# An Antibody Fv Against a Streptomyces S1 Domain Protein

The target is an S1 RNA-binding domain-containing protein from Streptomyces, possibly a single domain of it. Its binding site spans strands, loops and helices, mixing nonpolar patches with charged side chains.

Target sequence: MPMTAWKDNQEVHVVITAVASVGSRVCADGITGFIDLAKHPSWWSEDVQPPQVGDRLHAVVLDETRDPPRLSALQSDIEIARALRGRE

Starting Fv: VH: EVQLVQSGAEVKKPGASVKVSCKASGYSKEDYIIHWVRQAPGQGLEWIGGIIPEFQQAIYRRKFQGRVTMTADTSTSTVYMELSSLRSEDTAVYYCAREYSLDFVYWGQGTLVTVSS VL: DVQVTQSPSSLSASVGDRVTITCRSSQSYSETLGHDFLSWYLHKPGKAPQLLIYEASNRASGVPDRFSGSGSGTDFTLTISSLQPEDFATYYCMQSDYMRFTFGQGTKVEIK

Co-folded model of the target and the binder:
Amino acid sequence: MPMTAWKDNQEVHVVITAVASVGSRVCADGITGFIDLAKHPSWWSEDVQPPQVGDRLHAVVLDETRDPPRLSALQSDIEIARALRGRE
Amino acid sequence: EVQLVQSGAEVKKPGASVKVSCKASGYSKEDYIIHWVRQAPGQGLEWIGGIIPEFQQAIYRRKFQGRVTMTADTSTSTVYMELSSLRSEDTAVYYCAREYSLDFVYWGQGTLVTVSS
Amino acid sequence: DVQVTQSPSSLSASVGDRVTITCRSSQSYSETLGHDFLSWYLHKPGKAPQLLIYEASNRASGVPDRFSGSGSGTDFTLTISSLQPEDFATYYCMQSDYMRFTFGQGTKVEIK
Repeated sequence: MPMTAWKDNQEVHVVITAVASVGSRVCADGITGFIDLAKHPSWWSEDVQPPQVGDRLHAVVLDETRDPPRLSALQSDIEIARALRGRE
Repeated sequence: EVQLVQSGAEVKKPGASVKVSCKASGYSKEDYIIHWVRQAPGQGLEWIGGIIPEFQQAIYRRKFQGRVTMTADTSTSTVYMELSSLRSEDTAVYYCAREYSLDFVYWGQGTLVTVSS
Repeated sequence: DVQVTQSPSSLSASVGDRVTITCRSSQSYSETLGHDFLSWYLHKPGKAPQLLIYEASNRASGVPDRFSGSGSGTDFTLTISSLQPEDFATYYCMQSDYMRFTFGQGTKVEIK
């Protein structure tokens, strides 16, 4: 099986390739993903720069079933994913 | 599984207010943003507004600005929509829906509000 | 303000027919993001609406294969390839934007 598909709770490092009012398109390993506006830390803190094309983010896969897959760059979501993987 | 449970049907007179609740339960990784959508008899679906509970921040469709208020009690995972100065045309089934990535995947069962003299 | 228009307002069809419903939205994300936030919902009397199609062409979980969405930019189509008795309902497209959502007027599908 190729290792090119993302799986729920997988952590990935992505690059923002486009930004719109609803969120950001991201890419890693030839896979396109989407981060909703509220799943970027700048939504929760004015100390964090808004998303910009070219930004590198540590993210986690929230929903592999959506096309493009949905990710989060929130540390809290990453920590939840780590906890869920730990219960395997 | 995410569930949205709404308060029961209401009968009101014109000029009164109604407050409908929507309680979320079940586990979920999704954003916690709640929207309200209604359908009056013989009419289509109509978005009323939405609330981000963590910020107590609501945005309303212009048509309802000044008559609708959305609030949240995050300790009980409950959102409220209050519509004031009720008119007969406000008779409708009111739904809450939880936004998931810009779509409404999870819906409450609906609350019939009847406004009659 | 975002304008969303559906056509037709109603239609009558027989079981087994191919049904198409169109939606036009004044808002587009195609150029910026390479995809669209236009969805389709099914609504039956006495039940909550049900998401059928998200982002123009993606079938939601549990939705039968006979439902498909197509289109991009400002023009979108919902197709039911072989109408079943349970498909008698009103169908809505919806354009999503940040904290603002606009439904089309609806298309009532009636079985002859």

Numbering is sequential along each chain. Antibody residues are marked VH or VL, and unmarked residues belong to the target. All structures and outcomes here are computed rather than measured, and real binding may differ.

## VL glutamate 55 to lysine

VL Glu55, in CDR-L2, forms a salt bridge with the target's Arg70. The predicted effect of lysine on binding is strongly unfavorable, and the starting design remains the current lead. The mutant cannot be placed reliably on the target, plausibly because the charge reversal turns attraction into repulsion.

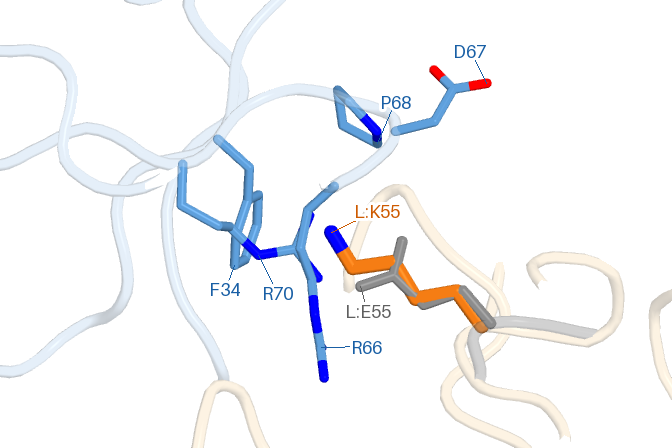
VL glutamate 55 to lysine, overlaid on the earlier pose near Arg66 and Arg70, with the old side chain gray, the new one orange and target residues blue. Dashes in these pictures mark polar contacts in a single prediction; some don't hold up in repeat predictions, and the text doesn't count them.

## VH aspartate 31 to threonine and VL serine 96 to proline

VH Asp31, in CDR-H1, makes a salt bridge with Lys39, while VL Ser96, in CDR-L3, has no persistent target contact. The paired substitutions are expected to favor complex formation greatly, and both are carried forward.

VH Thr31 hydrogen bonds to Ser76 and Asp77 and makes backbone hydrogen bonds with Lys39 and Asp77. VL Pro96 rests against Val22. Elsewhere, VH Glu30 meets Leu62, and VH Glu99 approaches the similarly charged Asp36. The polar network, the nonpolar packing or both may account for the gain.

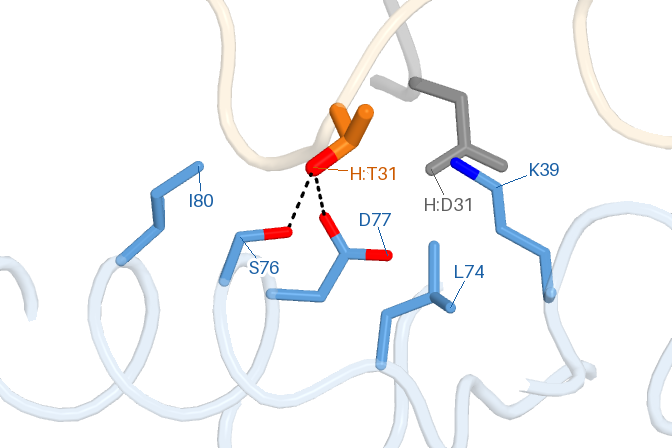
VH aspartate 31 to threonine, overlaid on the new pose near Lys39, Ser76 and Asp77.

## VH glutamate 30 to aspartate

VH Glu30, in CDR-H1, lies against Leu62. The aspartate mutant roughly matches the current lead in predicted binding and is set aside. It keeps the Leu62 contact and adds a salt bridge to Lys39, without evident benefit.

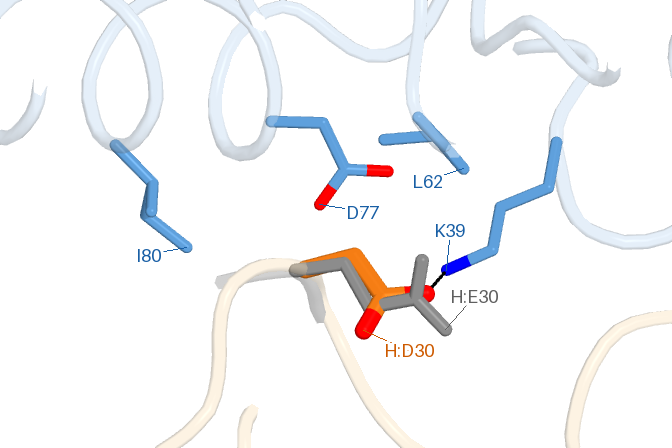
VH glutamate 30 to aspartate, beside Lys39 and Leu62.

## VL leucine 33 to tyrosine

VL Leu33, in CDR-L1, covers Ala18, Ala20 and Phe34 and has a backbone hydrogen bond with Arg25. Tyrosine is predicted to weaken affinity, so leucine stays.

The ring reaches additional residues, including Val19 and Ser24, and hydrogen bonds to the backbone of Ala20 and Gly23, but VH Tyr100 loses its packing against Arg66. Accommodating the bulk may disturb the fit elsewhere.

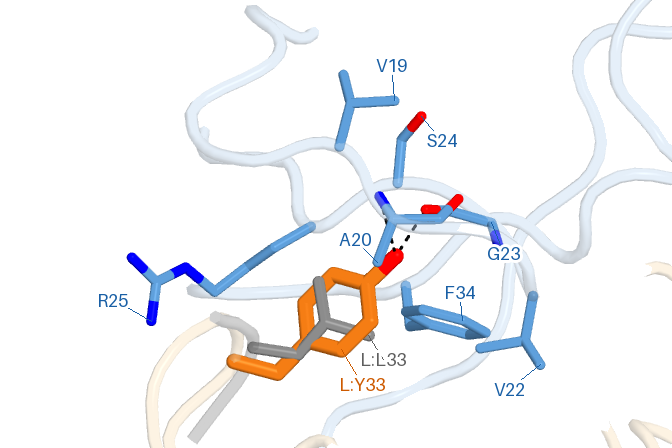
VL leucine 33 to tyrosine, among Ala20, Gly23, Arg25 and Phe34.

## VH glutamate 54 to valine

VH Glu54, in CDR-H2, only grazes Ser76. The computed change in binding is negligible, and glutamate is retained. Valine finds no lasting partner, although VH Phe55 gains contact with Leu74. The position appears to contribute little.

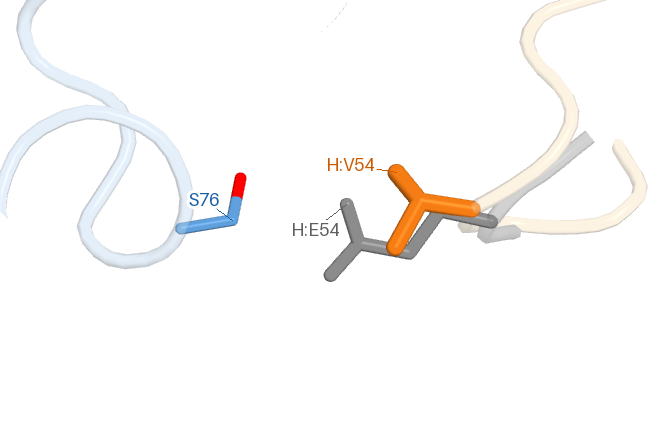
VH glutamate 54 to valine, near Ser76.

## VL glycine 34 to tryptophan

VL Gly34, in CDR-L1, makes marginal contact with Arg25. Tryptophan makes no appreciable difference to modelled complex formation and is not kept. The indole lies against Arg25, whose backbone hydrogen bond with VL Leu33 gives way to one with VL Thr32, suggesting a rearrangement with little net gain.

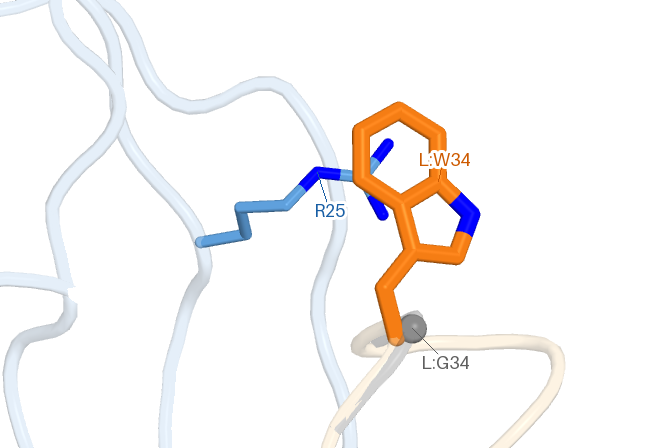
VL glycine 34 to tryptophan, beside Arg25.

## VH aspartate 103 to glutamate

VH Asp103, in CDR-H3, forms a salt bridge with Arg66. The prediction for glutamate is favorable, and this mutant becomes the current lead.

The bridge persists, while VH Phe55 gains contact with Leu74 and VL Met99 with Trp44. The extra methylene may let the charges stay paired as the Fv settles against these nonpolar residues.

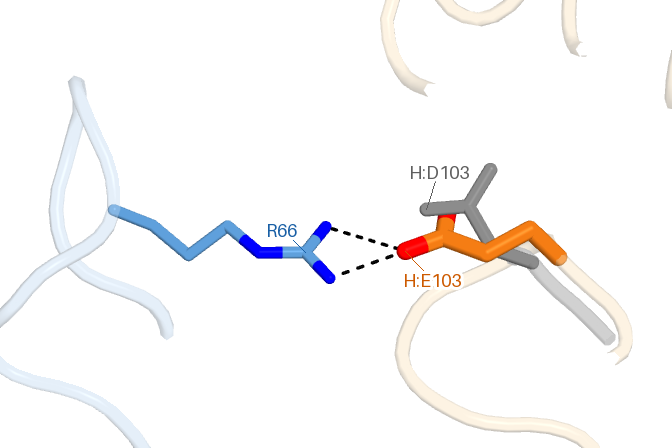
VH aspartate 103 to glutamate, beside Arg66.

## VL histidine 35 to isoleucine

VL His35, in CDR-L1, rests on Pro68. Isoleucine is expected to leave complex formation essentially unaffected, so histidine stays. The new side chain touches both Pro68 and Phe34, and VH Leu102 meets Val22. Losses may offset these gains: VL Leu33 gives up Ala18 and its Arg25 hydrogen bond, and VL Glu55 no longer packs against Arg66.

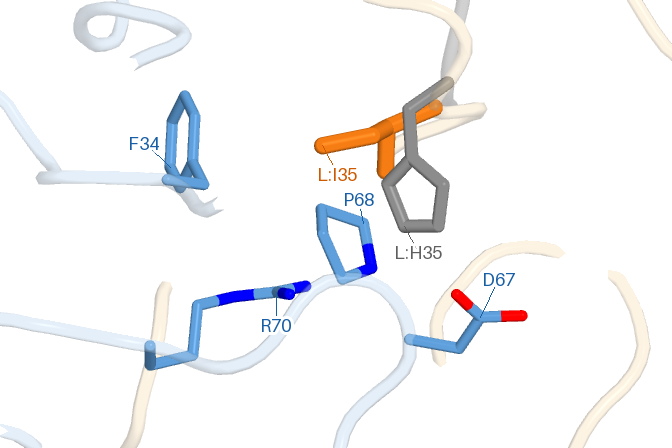
VL histidine 35 to isoleucine, near Phe34 and Pro68.

## VL leucine 33 to tryptophan and VL methionine 99 to tyrosine

VL Leu33 occupies the patch formed by Ala18, Ala20 and Phe34, while VL Met99, in CDR-L3, contacts Leu37, Ala38, Trp43 and Trp44. The double mutant is predicted to underperform the current lead and is dropped.

VL Trp33 spreads over more surface but lacks the backbone hydrogen bond with Arg25, and VL His35 leaves Pro68. VL Tyr99 merely brushes Trp43. Large, rigid rings may fit these surfaces less well than aliphatic chains, though the two effects cannot be separated.

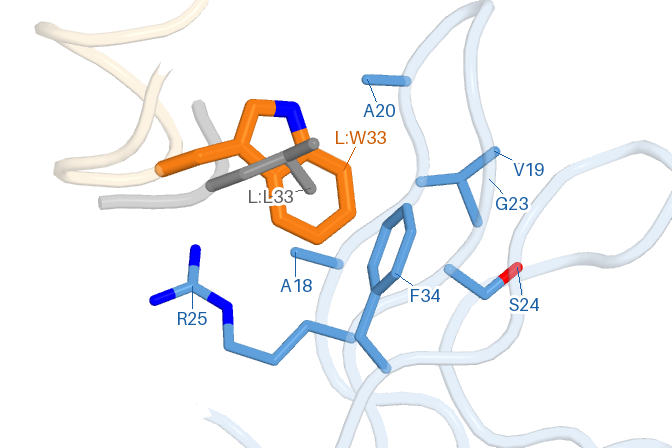
VL leucine 33 to tryptophan, among Ala18, Ala20, Arg25 and Phe34.

## VH tyrosine 32 to tryptophan and VL tyrosine 98 to leucine

VH Tyr32, in CDR-H1, skims Lys39. VL Tyr98, in CDR-L3, lies against Ser21, and their backbones share a hydrogen bond. Predicted affinity stays about the same, and neither substitution is kept.

VH Trp32 has no stable contact, and VH Glu30 pairs with Lys39 but also nears the negative Asp77. VL Leu98 preserves both Ser21 interactions, suggesting that the ring is dispensable.

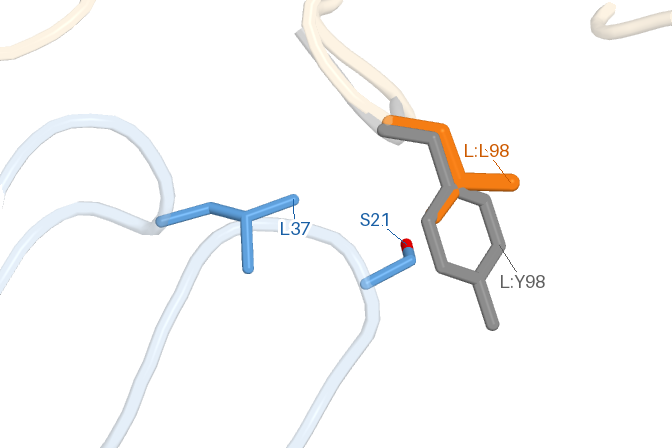
VL tyrosine 98 to leucine, near Ser21 and Leu37.

## VL glycine 34 to proline and VL aspartate 97 to serine

VL Gly34 lightly touches Arg25, and VL Asp97, in CDR-L3, hydrogen bonds to Ser21. Computed binding decreases, and the current lead stands.

VL Pro34 reaches Pro68, but neighboring VL Leu33 loses Ala18 and its Arg25 hydrogen bond. VL Ser97 makes only glancing contacts. Proline's constraint on the loop, the missing Ser21 bond or both could be responsible.

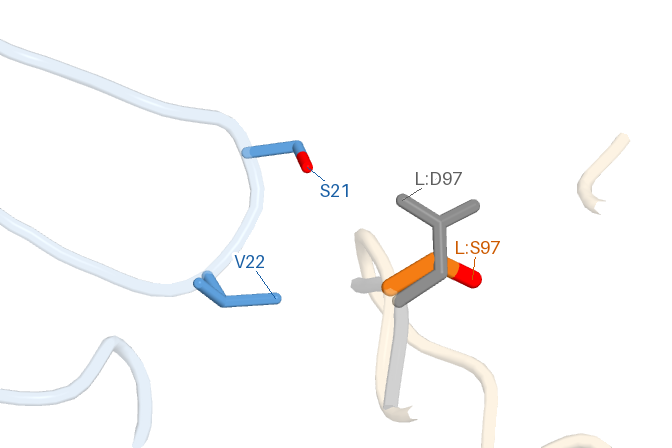
VL aspartate 97 to serine, beside Ser21 and Val22.

## VH glutamate 30 to threonine and VL tyrosine 98 to asparagine

VH Glu30 contacts Leu62, and VL Tyr98 contacts Ser21. Modelled complex formation shows neither a clear gain nor a loss, and the pair is set aside. VH Thr30 sits loosely near Leu62, while VL Asn98 keeps only the main-chain hydrogen bond with Ser21, which apparently tolerates quite different side chains.

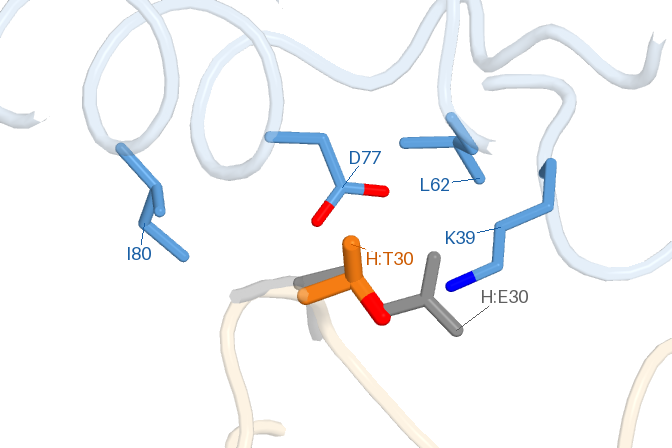
VH glutamate 30 to threonine, near Lys39, Leu62, Asp77 and Ile80.

## VH isoleucine 52 to serine

VH Ile52, in CDR-H2, leans on Trp44. Serine has a favorable predicted effect on binding and joins the current lead.

The smaller residue still touches Trp44. VH Glu30 gains a salt bridge to Lys39, and VH Thr31 trades its Ser76 hydrogen bond for one to Lys39 while packing against Asp77. VH Leu102 loses Phe34. Less bulk beside Trp44 may allow CDR-H1 to seat better.

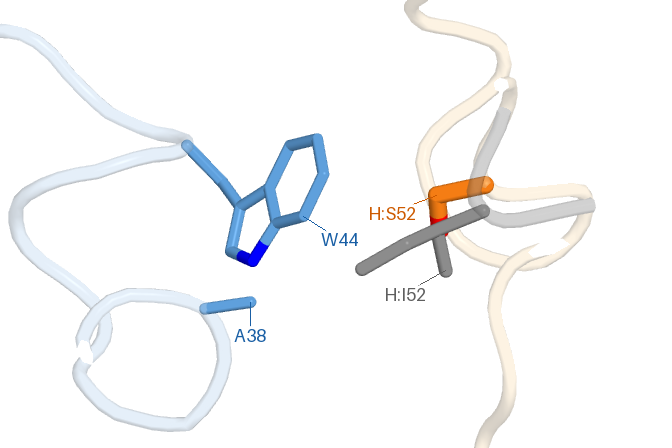
VH isoleucine 52 to serine, near Ala38 and Trp44.

## VL histidine 35 to tryptophan

VL His35 still contacts Pro68. Tryptophan is expected to leave complex formation much as it is, and is not adopted. The indole extends to the target's Arg25, Thr32 and Phe34, but VL Leu33 loses Phe34 and VL Glu55 its packing against Arg66, so the changes may cancel.

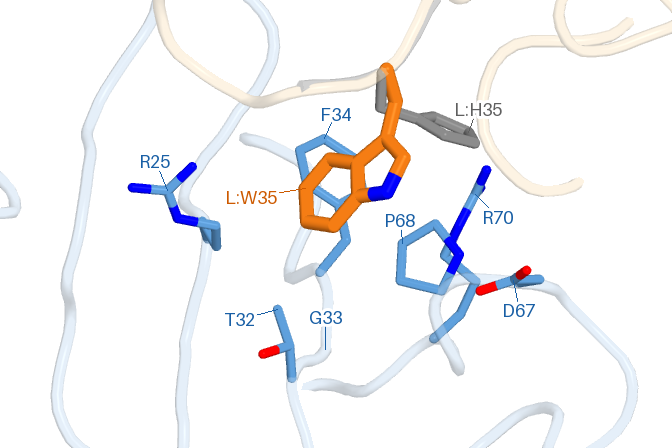
VL histidine 35 to tryptophan, among the target's Arg25, Thr32, Phe34 and Pro68.

## VH tyrosine 27 to glutamine

VH Tyr27, in CDR-H1, lies against Leu84 on a target helix. The mutant approximately matches the current lead in the prediction, and tyrosine remains. Glutamine makes no sustained contact, implying that this packing matters little.

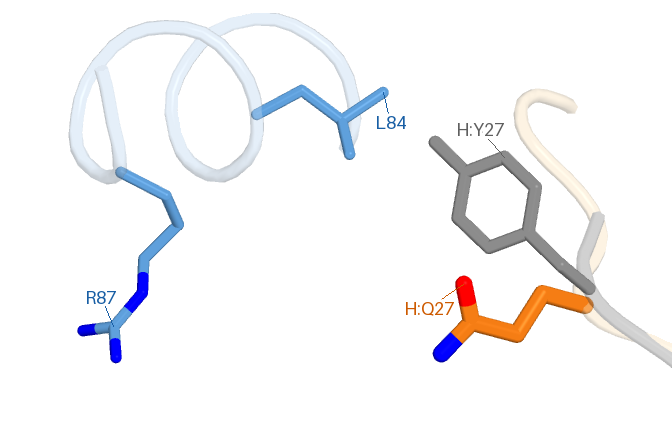
VH tyrosine 27 to glutamine, near Leu84 and Arg87.

## What the predictions favor

The best design, predicted to bind far better than the start, combines VH aspartate 31 to threonine, VH isoleucine 52 to serine, VH aspartate 103 to glutamate and VL serine 96 to proline.

Final Fv: VH: EVQLVQSGAEVKKPGASVKVSCKASGYSKETYIIHWVRQAPGQGLEWIGGISPEFQQAIYRRKFQGRVTMTADTSTSTVYMELSSLRSEDTAVYYCAREYSLEFVYWGQGTLVTVSS VL: DVQVTQSPSSLSASVGDRVTITCRSSQSYSETLGHDFLSWYLHKPGKAPQLLIYEASNRASGVPDRFSGSGSGTDFTLTISSLQPEDFATYYCMQPDYMRFTFGQGTKVEIK

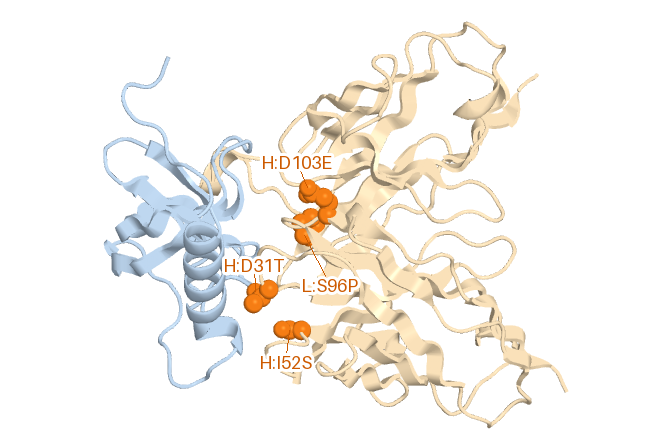
The final complex, with the target pale blue, the Fv pale orange and side chains that differ from the start as orange spheres.

The predictions favor acidic partners for Arg66 and Arg70, supplied by VL Glu55 and VH Glu103. VH Tyr100 and VH Ser101 add hydrogen bonds to Asp63 and Arg70. VH Thr31, bonded to Lys39 and Asp77, is favored together with VL Pro96 against Val22. Beside Trp44, serine suits VH position 52 better than isoleucine. The Ala18, Ala20 and Phe34 patch prefers the moderate size of VL Leu33. VL Asp97 at Ser21 and the flexible VL Met99 near Trp43 also seem worth preserving, though that evidence comes from double mutants.

The changes to avoid are a positive charge at VL position 55, a large aromatic at VL position 33 and possibly proline at VL position 34. VH positions 27, 30, 32 and 54 and VL positions 35 and 98 tolerate the substitutions tried. Enlarging CDR-L1 side chains adds local contacts without improving predicted binding.